A phenylalanine on one of the target's helices sat amid a strip of hydrophobic side chains, with charged residues along its edges. The target was a carrier domain-containing protein from Eisenbergiella, possibly just one domain of it, and the binder was a nanobody. All structures and binding outcomes described here came from computation, not measurement.

Target sequence: MMEKNIEKKVFNIFNKFVSGDRLDLLWNKERDSCLTSEIWGFSALDMLVLYFEIEKEFNIKAESYMVLEYGFSTVNKILRILQGGEVKG

Starting nanobody: QVQLVESGGGVVQTGDSLMLSCTVSGHTGRVAAAGWFRQTPRKQREFVAAIDESGRSTIYGNSVKGRFTVSRDNAKNMVYLRMNSLKPEDTAVYFCAVLVEEEDDYGEIRYKDYWGQGTQVTVSS

Predicted complex (target, then binder):
């Protein structure tokens, strides 16, 4: 139940970046694909705003940009961090 | 049309301070985040600093953390980068970039990024 609530919140954040039909497709098939790849198409700025939205929603703080590069590179990595606790640098 | 204009670049010496400014105009939605990137001729564009809409949350590239400060003045639509303890390795073209909420062709609010033309910073020995 807690895990499902986290996933729903993250899904809703992604809806600002990807249209609903495409988001459903990518969420079902590409949750291990790099967000900055051509599959997801996130720009560097998209990644920063995504981080800020997640920071705000979950009250977490990344200690370094390196945590964003490695820990936020895919949907499943983001979910693992949020389900596993605080982001560490 | 959204436009970003950087200013404040120049030639300085090692150890000097410099402040870059970026004026953001022409947007209809909120500026969700703003950032600074830099480019040298032989390297990929490098992340420098970013700041959220409120101005309360910031993040820095590892090479500039502790020396550079990003800030914004939402009333003036300005984004700043204060650069202290400059090194020759900081020599680059510095770009301001923002992510703006915009309505797409289907009426949905989406993020879109905009980039300035860049300002040169040269740090001599």
């Amino acid at each position: 139940m807690m895990e499902k609530n986290i996933e729903k919140k993250v899904f809703n954040i992604f809806n600002k970046f990807v249209s609903g039909d495409r988001l459903d497709l990518l969420w079902n098939k590409e949750r291990d694909s790099c967000l900055t790849s051509e599959i997801w198409g996130f720009s560097a700025l998209d990644m920063l705003v995504l981080y800020f939205e997640i920071e705000k929603e979950f009250n977490i703080k990344a200690e370094s940009y390196m945590v964003l590069e490695y820990g936020f590179s895919t949907v499943n990595k983001i979910l693992r961090i949020l389900q596993g606790g605080e982001v560490k640098g | 049309q959204v436009q970003l204009v950087e200013s404040g670049g120049g030639v300085v010496q090692t150890g000097d301070s410099l402040m870059l400014s970026c004026t953001v105009s022409g947007h209809t939605g909120r500026v969700a985040a703003a950032g600074w990137f830099r480019q040298t001729p032989r390297k990929q564009r490098e992340f420098v600093a970013a700041i959220d809409e409120s101005g309360r949350s910031t993040i820095y590239g590892n090479s500039v953390k502790g020396r550079f400060t990003v800030s914004r003045d939402n009333a003036k639509n300005m984004v700043y980068l204060r650069m202290n303890s400059l090194k020759p390795e900081d020599t680059a073209v510095y770009f301001c970039a923002v992510l703006v909420e915009e309505e797409d062709d289907y009426g949905e609010i989406r993020y879109k990024d905009y980039w300035g033309q860049g300002t040169q910073v040269t740090v001599s020995s």

Numbering runs sequentially along each chain, with no antibody scheme. That phenylalanine, the target's F52, initially met the binder's A33, A50, D52, S57 and I59. The binder's CDR3 lay against the target's K16, L45 and V49. Each variant was compared with the parent sequence, meaning the best design up to that point.

## Variant 1: position 33

Changing A to V at position 33, in CDR1, came out ahead in the prediction. Alanine had rested on the target's F52, while valine reached V49 as well, and the binder's I59 gained contact with the target's S64. The extra methyl groups probably filled hydrophobic space between F52 and V49. This became the parent sequence.

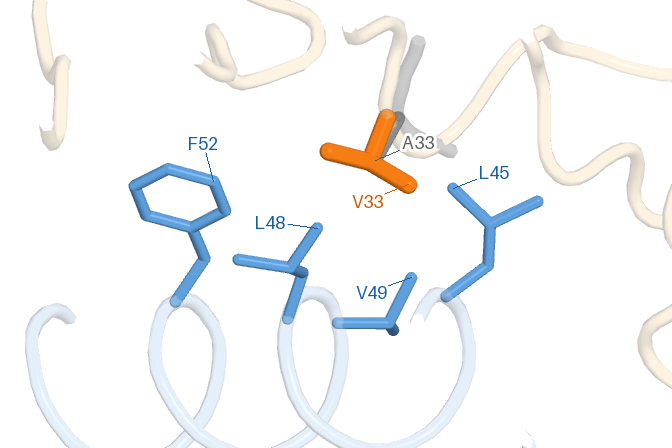
A to V at position 33 near the target's V49 and F52, with the old side chain gray, the new one orange and target residues blue. The close-ups each come from a single predicted structure, whose polar contacts are dashed; the text goes by what most predictions agree on, which may be fewer bonds.

## Variant 2: positions 52, 57 and 59

Three CDR2 edits, D to Y at position 52, S to W at position 57 and I to W at position 59, came out far behind in the prediction. The original residues had lain along the target's F52, E55, S64, Y65 and L68. The variant could not be placed reliably on the target, perhaps because three large rings overcrowded this surface.

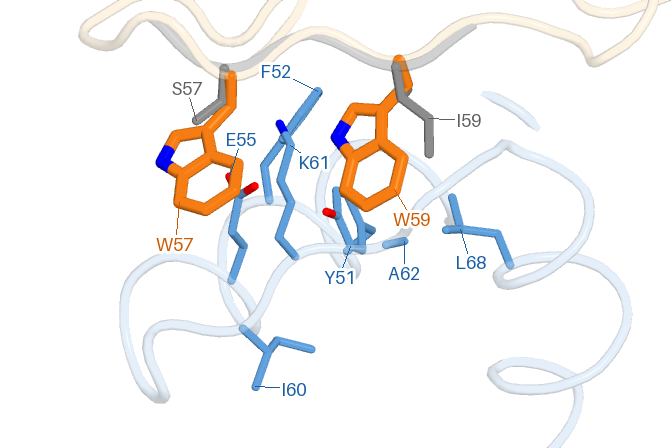
S to W at position 57 and I to W at position 59, overlaid on the earlier pose near the target's F52, E55 and L68.

## Variant 3: position 97

The prediction put A to V at position 97, in CDR3, behind the parent sequence. Both residues touched the target's L45, but the binder's L99 lost contact with the target's D46, and its E101 lost a salt bridge to K16. The added bulk may have nudged the loop.

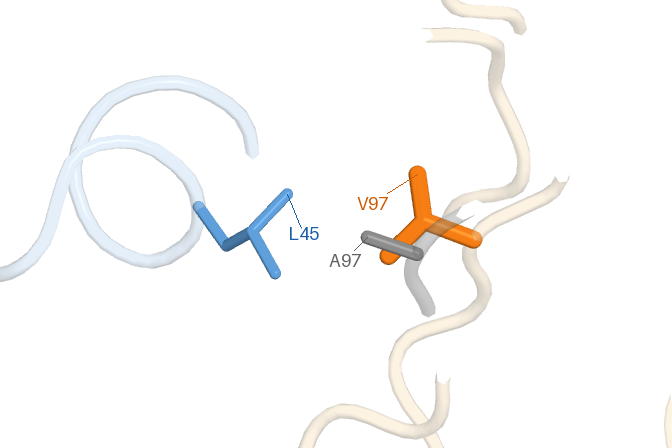
A to V at position 97 beside the target's L45.

## Variant 4: positions 57 and 59

S to A at position 57 with I to V at position 59 came out behind. Lacking a hydroxyl, alanine gave up the hydrogen bond to the target's E55. Valine touched the target's F52 and Y65 but no longer reached S64 or L68. Either loss could have contributed.

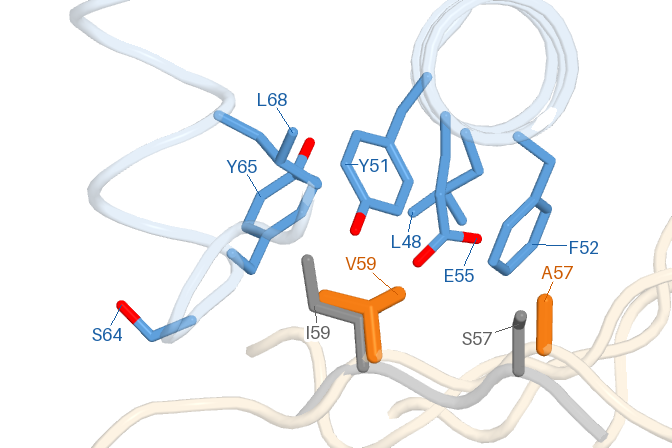
S to A at position 57 and I to V at position 59 near the target's F52, E55, Y65 and L68.

## Variant 5: positions 33, 50 and 51

Together, V to F at position 33, A to F at position 50 and I to T at position 51 fell behind in the prediction. The binder's F33 kept valine's partners, F50 spread from the target's L48 to L45 and F52, and position 51 stayed peripheral. However, the binder's E101 and Y111 lost their salt bridge and packing, respectively, with the target's K16. The rings may have displaced CDR3.

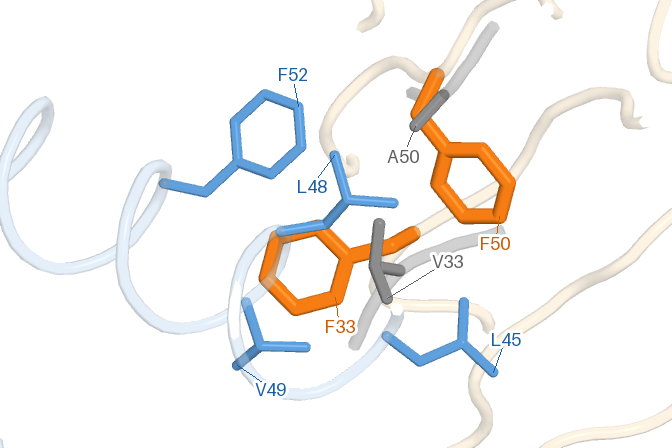
V to F at position 33 and A to F at position 50 by the target's L45, L48, V49 and F52.

## Variant 6: positions 57, 58 and 110

This variant combined S to A at position 57, T to V at position 58 and R to Y at position 110, and came out behind. Hydrogen bonds from the binder's S57 to the target's E55 and from R110 to the N15 backbone disappeared, as did the salt bridge to the target's K16. Valine and tyrosine only skimmed the surface, apparently offering little in return.

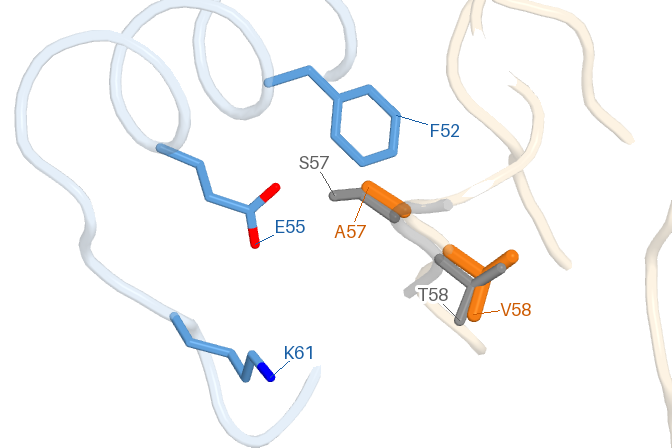
S to A at position 57 and T to V at position 58 near the target's F52, E55 and K61.

## Variant 7: positions 58, 59 and 109

T to S at position 58, I to L at position 59 and I to M at position 109 came out about level with the parent sequence, which was retained. Leucine preserved the packing against the target's S64, Y65 and L68, and the other two positions hardly met the target before or after.

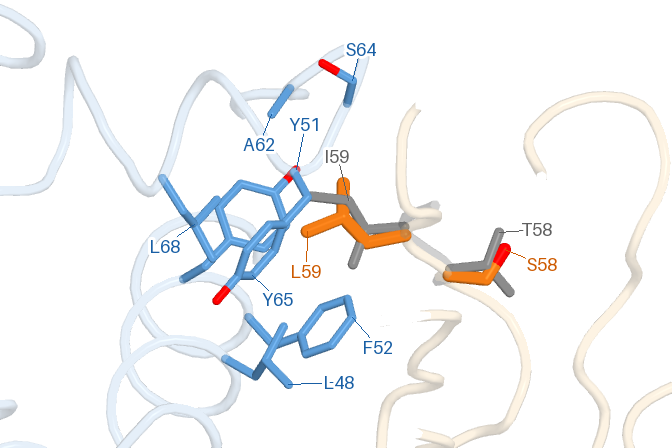
T to S at position 58 and I to L at position 59 near the target's F52, S64, Y65 and L68.

## Variant 8: position 58

On its own, T to I at position 58 came out behind. Both residues merely brushed the target, although the binder's neighboring I59 traded contact with the target's S64 for F52. These small shifts did not clearly explain the result.

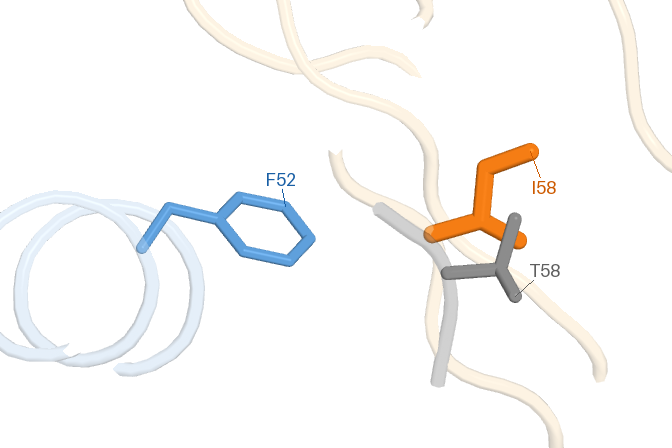
T to I at position 58 near the target's F52.

## Variant 9: positions 52 and 113

Pairing D to L at position 52 with D to S at position 113 left the design far behind in the prediction. The binder's D52 had rested on the target's F52. Its D113, in CDR3, had hydrogen bonded to the target's S43 and touched L45, close to the like-charged D46. No dependable binding pose emerged, so the cause remained unclear.

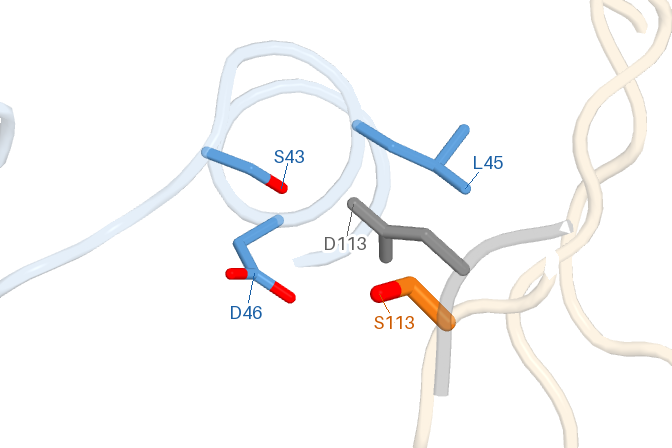
D to S at position 113 with the target's S43, L45 and D46.

## Variant 10: positions 99 and 113

L to T at position 99 and D to N at position 113, both in CDR3, came out ahead. Asparagine kept the contacts with the target's S43 and L45 and replaced the charge repulsion at D46 with a hydrogen bond. Threonine withdrew from the target's L45 and D46 while holding V49, possibly making room for that bond. The pair was carried forward, with neither edit's share isolated.

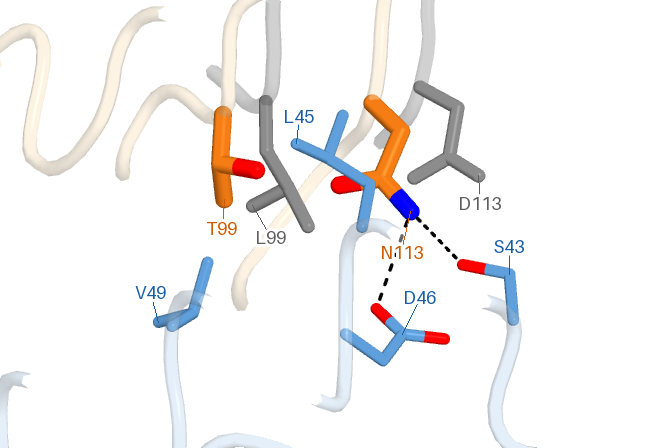
L to T at position 99 and D to N at position 113 beside the target's S43, L45, D46 and V49.

## Variant 11: positions 30, 50 and 110

The prediction placed R to G at position 30, A to G at position 50 and R to Y at position 110 behind the new parent sequence. The binder lost R30's salt bridge to the target's E53, most of A50's packing on L48 and F52, and R110's hydrogen bonds to the N15 and V18 backbone. Its E101 and Y111 also lost polar links to the target's K16. These losses probably outweighed moving R30's charge away from nearby target lysines.

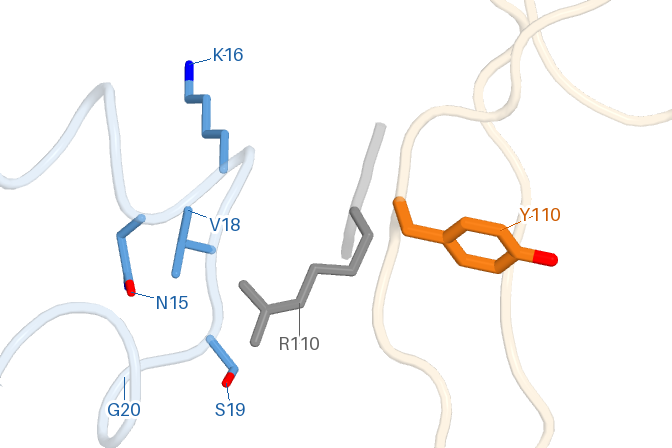
R to Y at position 110 near the target's N15, K16 and V18.

## Variant 12: position 99

T to M at position 99 came out far behind. Methionine extended beyond the target's V49 to L45 and D46, much as leucine had, and the binder's N113 lost its hydrogen bond to D46. A long hydrophobic side chain probably crowded that carboxylate and kept it from its polar partner.

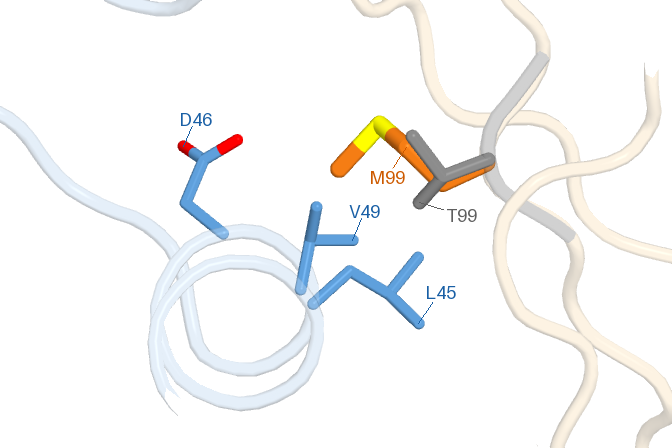
T to M at position 99 against the target's L45, D46 and V49.

## Variant 13: positions 33, 111 and 113

With V to Y at position 33, Y to V at position 111 and N to W at position 113, the design came out far behind. The binder's Y111 had covered the target's K16, F17, V49 and E53, hydrogen bonding to E53 and, backbone to backbone, to K16. Valine held none of this. Tryptophan reached the target's V49 but forfeited the bonds to S43 and D46. A new hydrogen bond from the binder's Y33 to E53 evidently could not compensate.

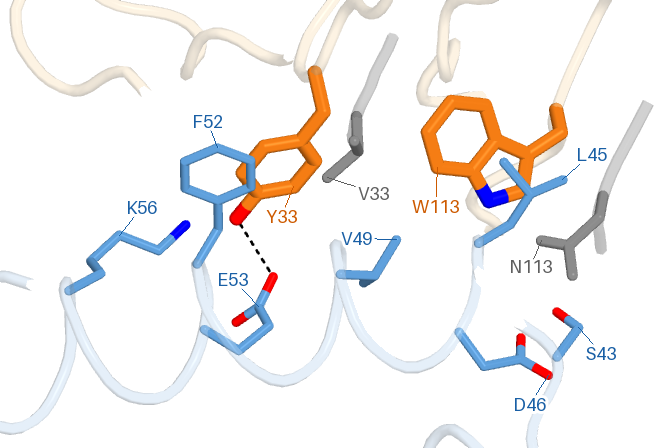
V to Y at position 33 and N to W at position 113 near the target's S43, D46, V49, F52 and E53.

## Variant 14: positions 58, 98 and 111

T to H at position 58, V to L at position 98 and Y to N at position 111 finished behind in the prediction. The first two positions stayed on the fringe of the interface. Asparagine only grazed the target's K16, F17 and V49 and lacked tyrosine's hydrogen bonds, making it the likeliest cause.

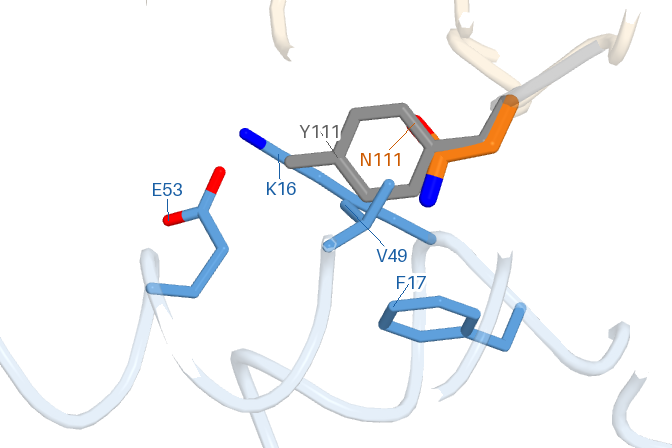
Y to N at position 111 near the target's K16, F17, V49 and E53.

## Variant 15: positions 57 and 111

S to N at position 57 plus Y to S at position 111 came out far behind. Asparagine touched the target's F52 and E55 but lost the hydrogen bond to E55. Serine scarcely reached the target's K16, and the binder's E101 ended up near the like-charged E53. A hydroxyl without the ring seemed too short to span this patch.

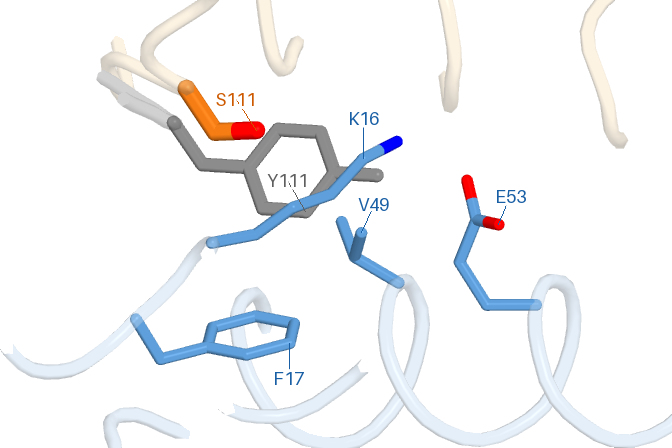
Y to S at position 111 near the target's K16, F17, V49 and E53.

## Variant 16: positions 52, 99 and 109

D to N at position 52, T to N at position 99 and I to P at position 109 came out ahead in the prediction. The binder's N52 still lay on the target's F52, but without a negative charge beside E55, and N99 kept the contact with V49. Proline packed against the target's K16, which isoleucine had only grazed, and so did the binder's E101. Charge relief and a stiffer loop were both plausible reasons. All three edits entered the parent sequence.

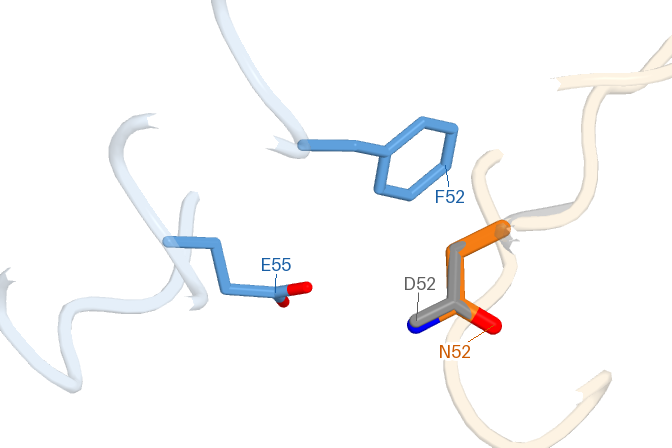
D to N at position 52 by the target's F52 and E55.

## Variant 17: position 108

E to R at position 108, in CDR3, came out roughly even and was not kept. Neither residue made lasting contact with the target, which probably explained why reversing the charge mattered so little.

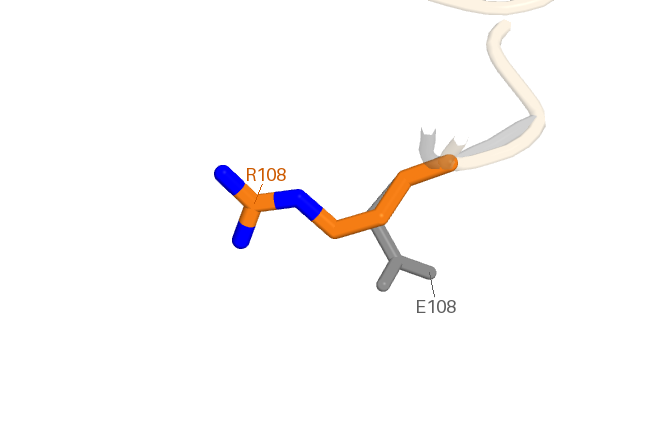
E to R at position 108, with no target residue near enough to show.

## Variant 18: positions 59 and 101

I to L at position 59 with E to K at position 101 came out behind. Leucine exchanged the target's F52 for Y51 and kept its other partners. Lysine gave up the salt bridge to the target's K16, and the binder's P109 and R110 also lost their hold around K16 and N15. Since L59 had been tolerated in variant 7, the charge reversal was the likelier cause.

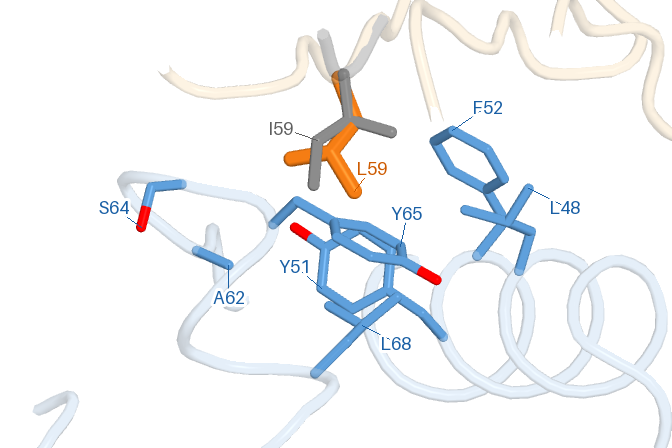
I to L at position 59 near the target's Y51, F52, S64, Y65 and L68.

## The final design and the target's preferences

Variant 16 was the best overall, coming out far ahead of the start in the prediction, with a confidently modelled interface. It carried V33, N52, N99, P109 and N113.

Final nanobody: QVQLVESGGGVVQTGDSLMLSCTVSGHTGRVAVAGWFRQTPRKQREFVAAINESGRSTIYGNSVKGRFTVSRDNAKNMVYLRMNSLKPEDTAVYFCAVNVEEEDDYGEPRYKNYWGQGTQVTVSS

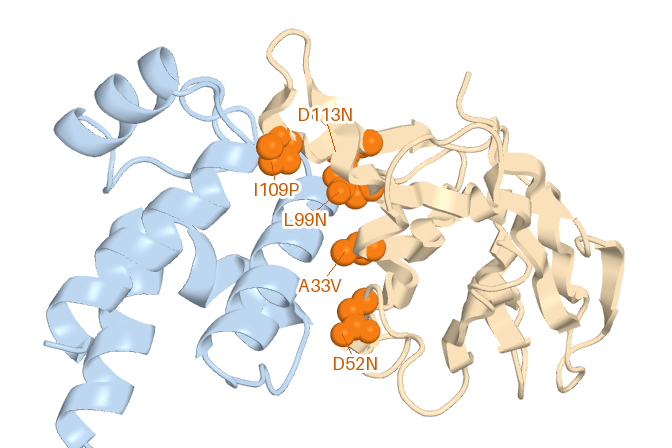
The final complex, with the target pale blue, the binder pale orange and side chains that differ from the start as orange spheres.

Over the target's L48, V49, F52, Y65 and L68, the predictions favored compact hydrophobic binder residues: V33, A50, and I or L at position 59. The framework's F37 and F47, never edited, completed that surface. Beside the target's acidic D46 and E55, they favored neutral polar residues, with N113 and S57 making hydrogen bonds, N52 avoiding repulsion, and a short T or N at position 99.

Around the target's K16, the favored designs kept E101 for the salt bridge, R110 for the neighboring backbone, and Y111, whose ring and hydroxyl spanned the patch from K16 to E53. The binder's P109 added packing there, though it was never tested alone.

The predictions argued against piling aromatic rings around the target's F52, enlarging the binder's A97, putting methionine at position 99, shrinking Y111 or placing like charges together. More packing did not help when it came at the expense of the polar contacts along the edges.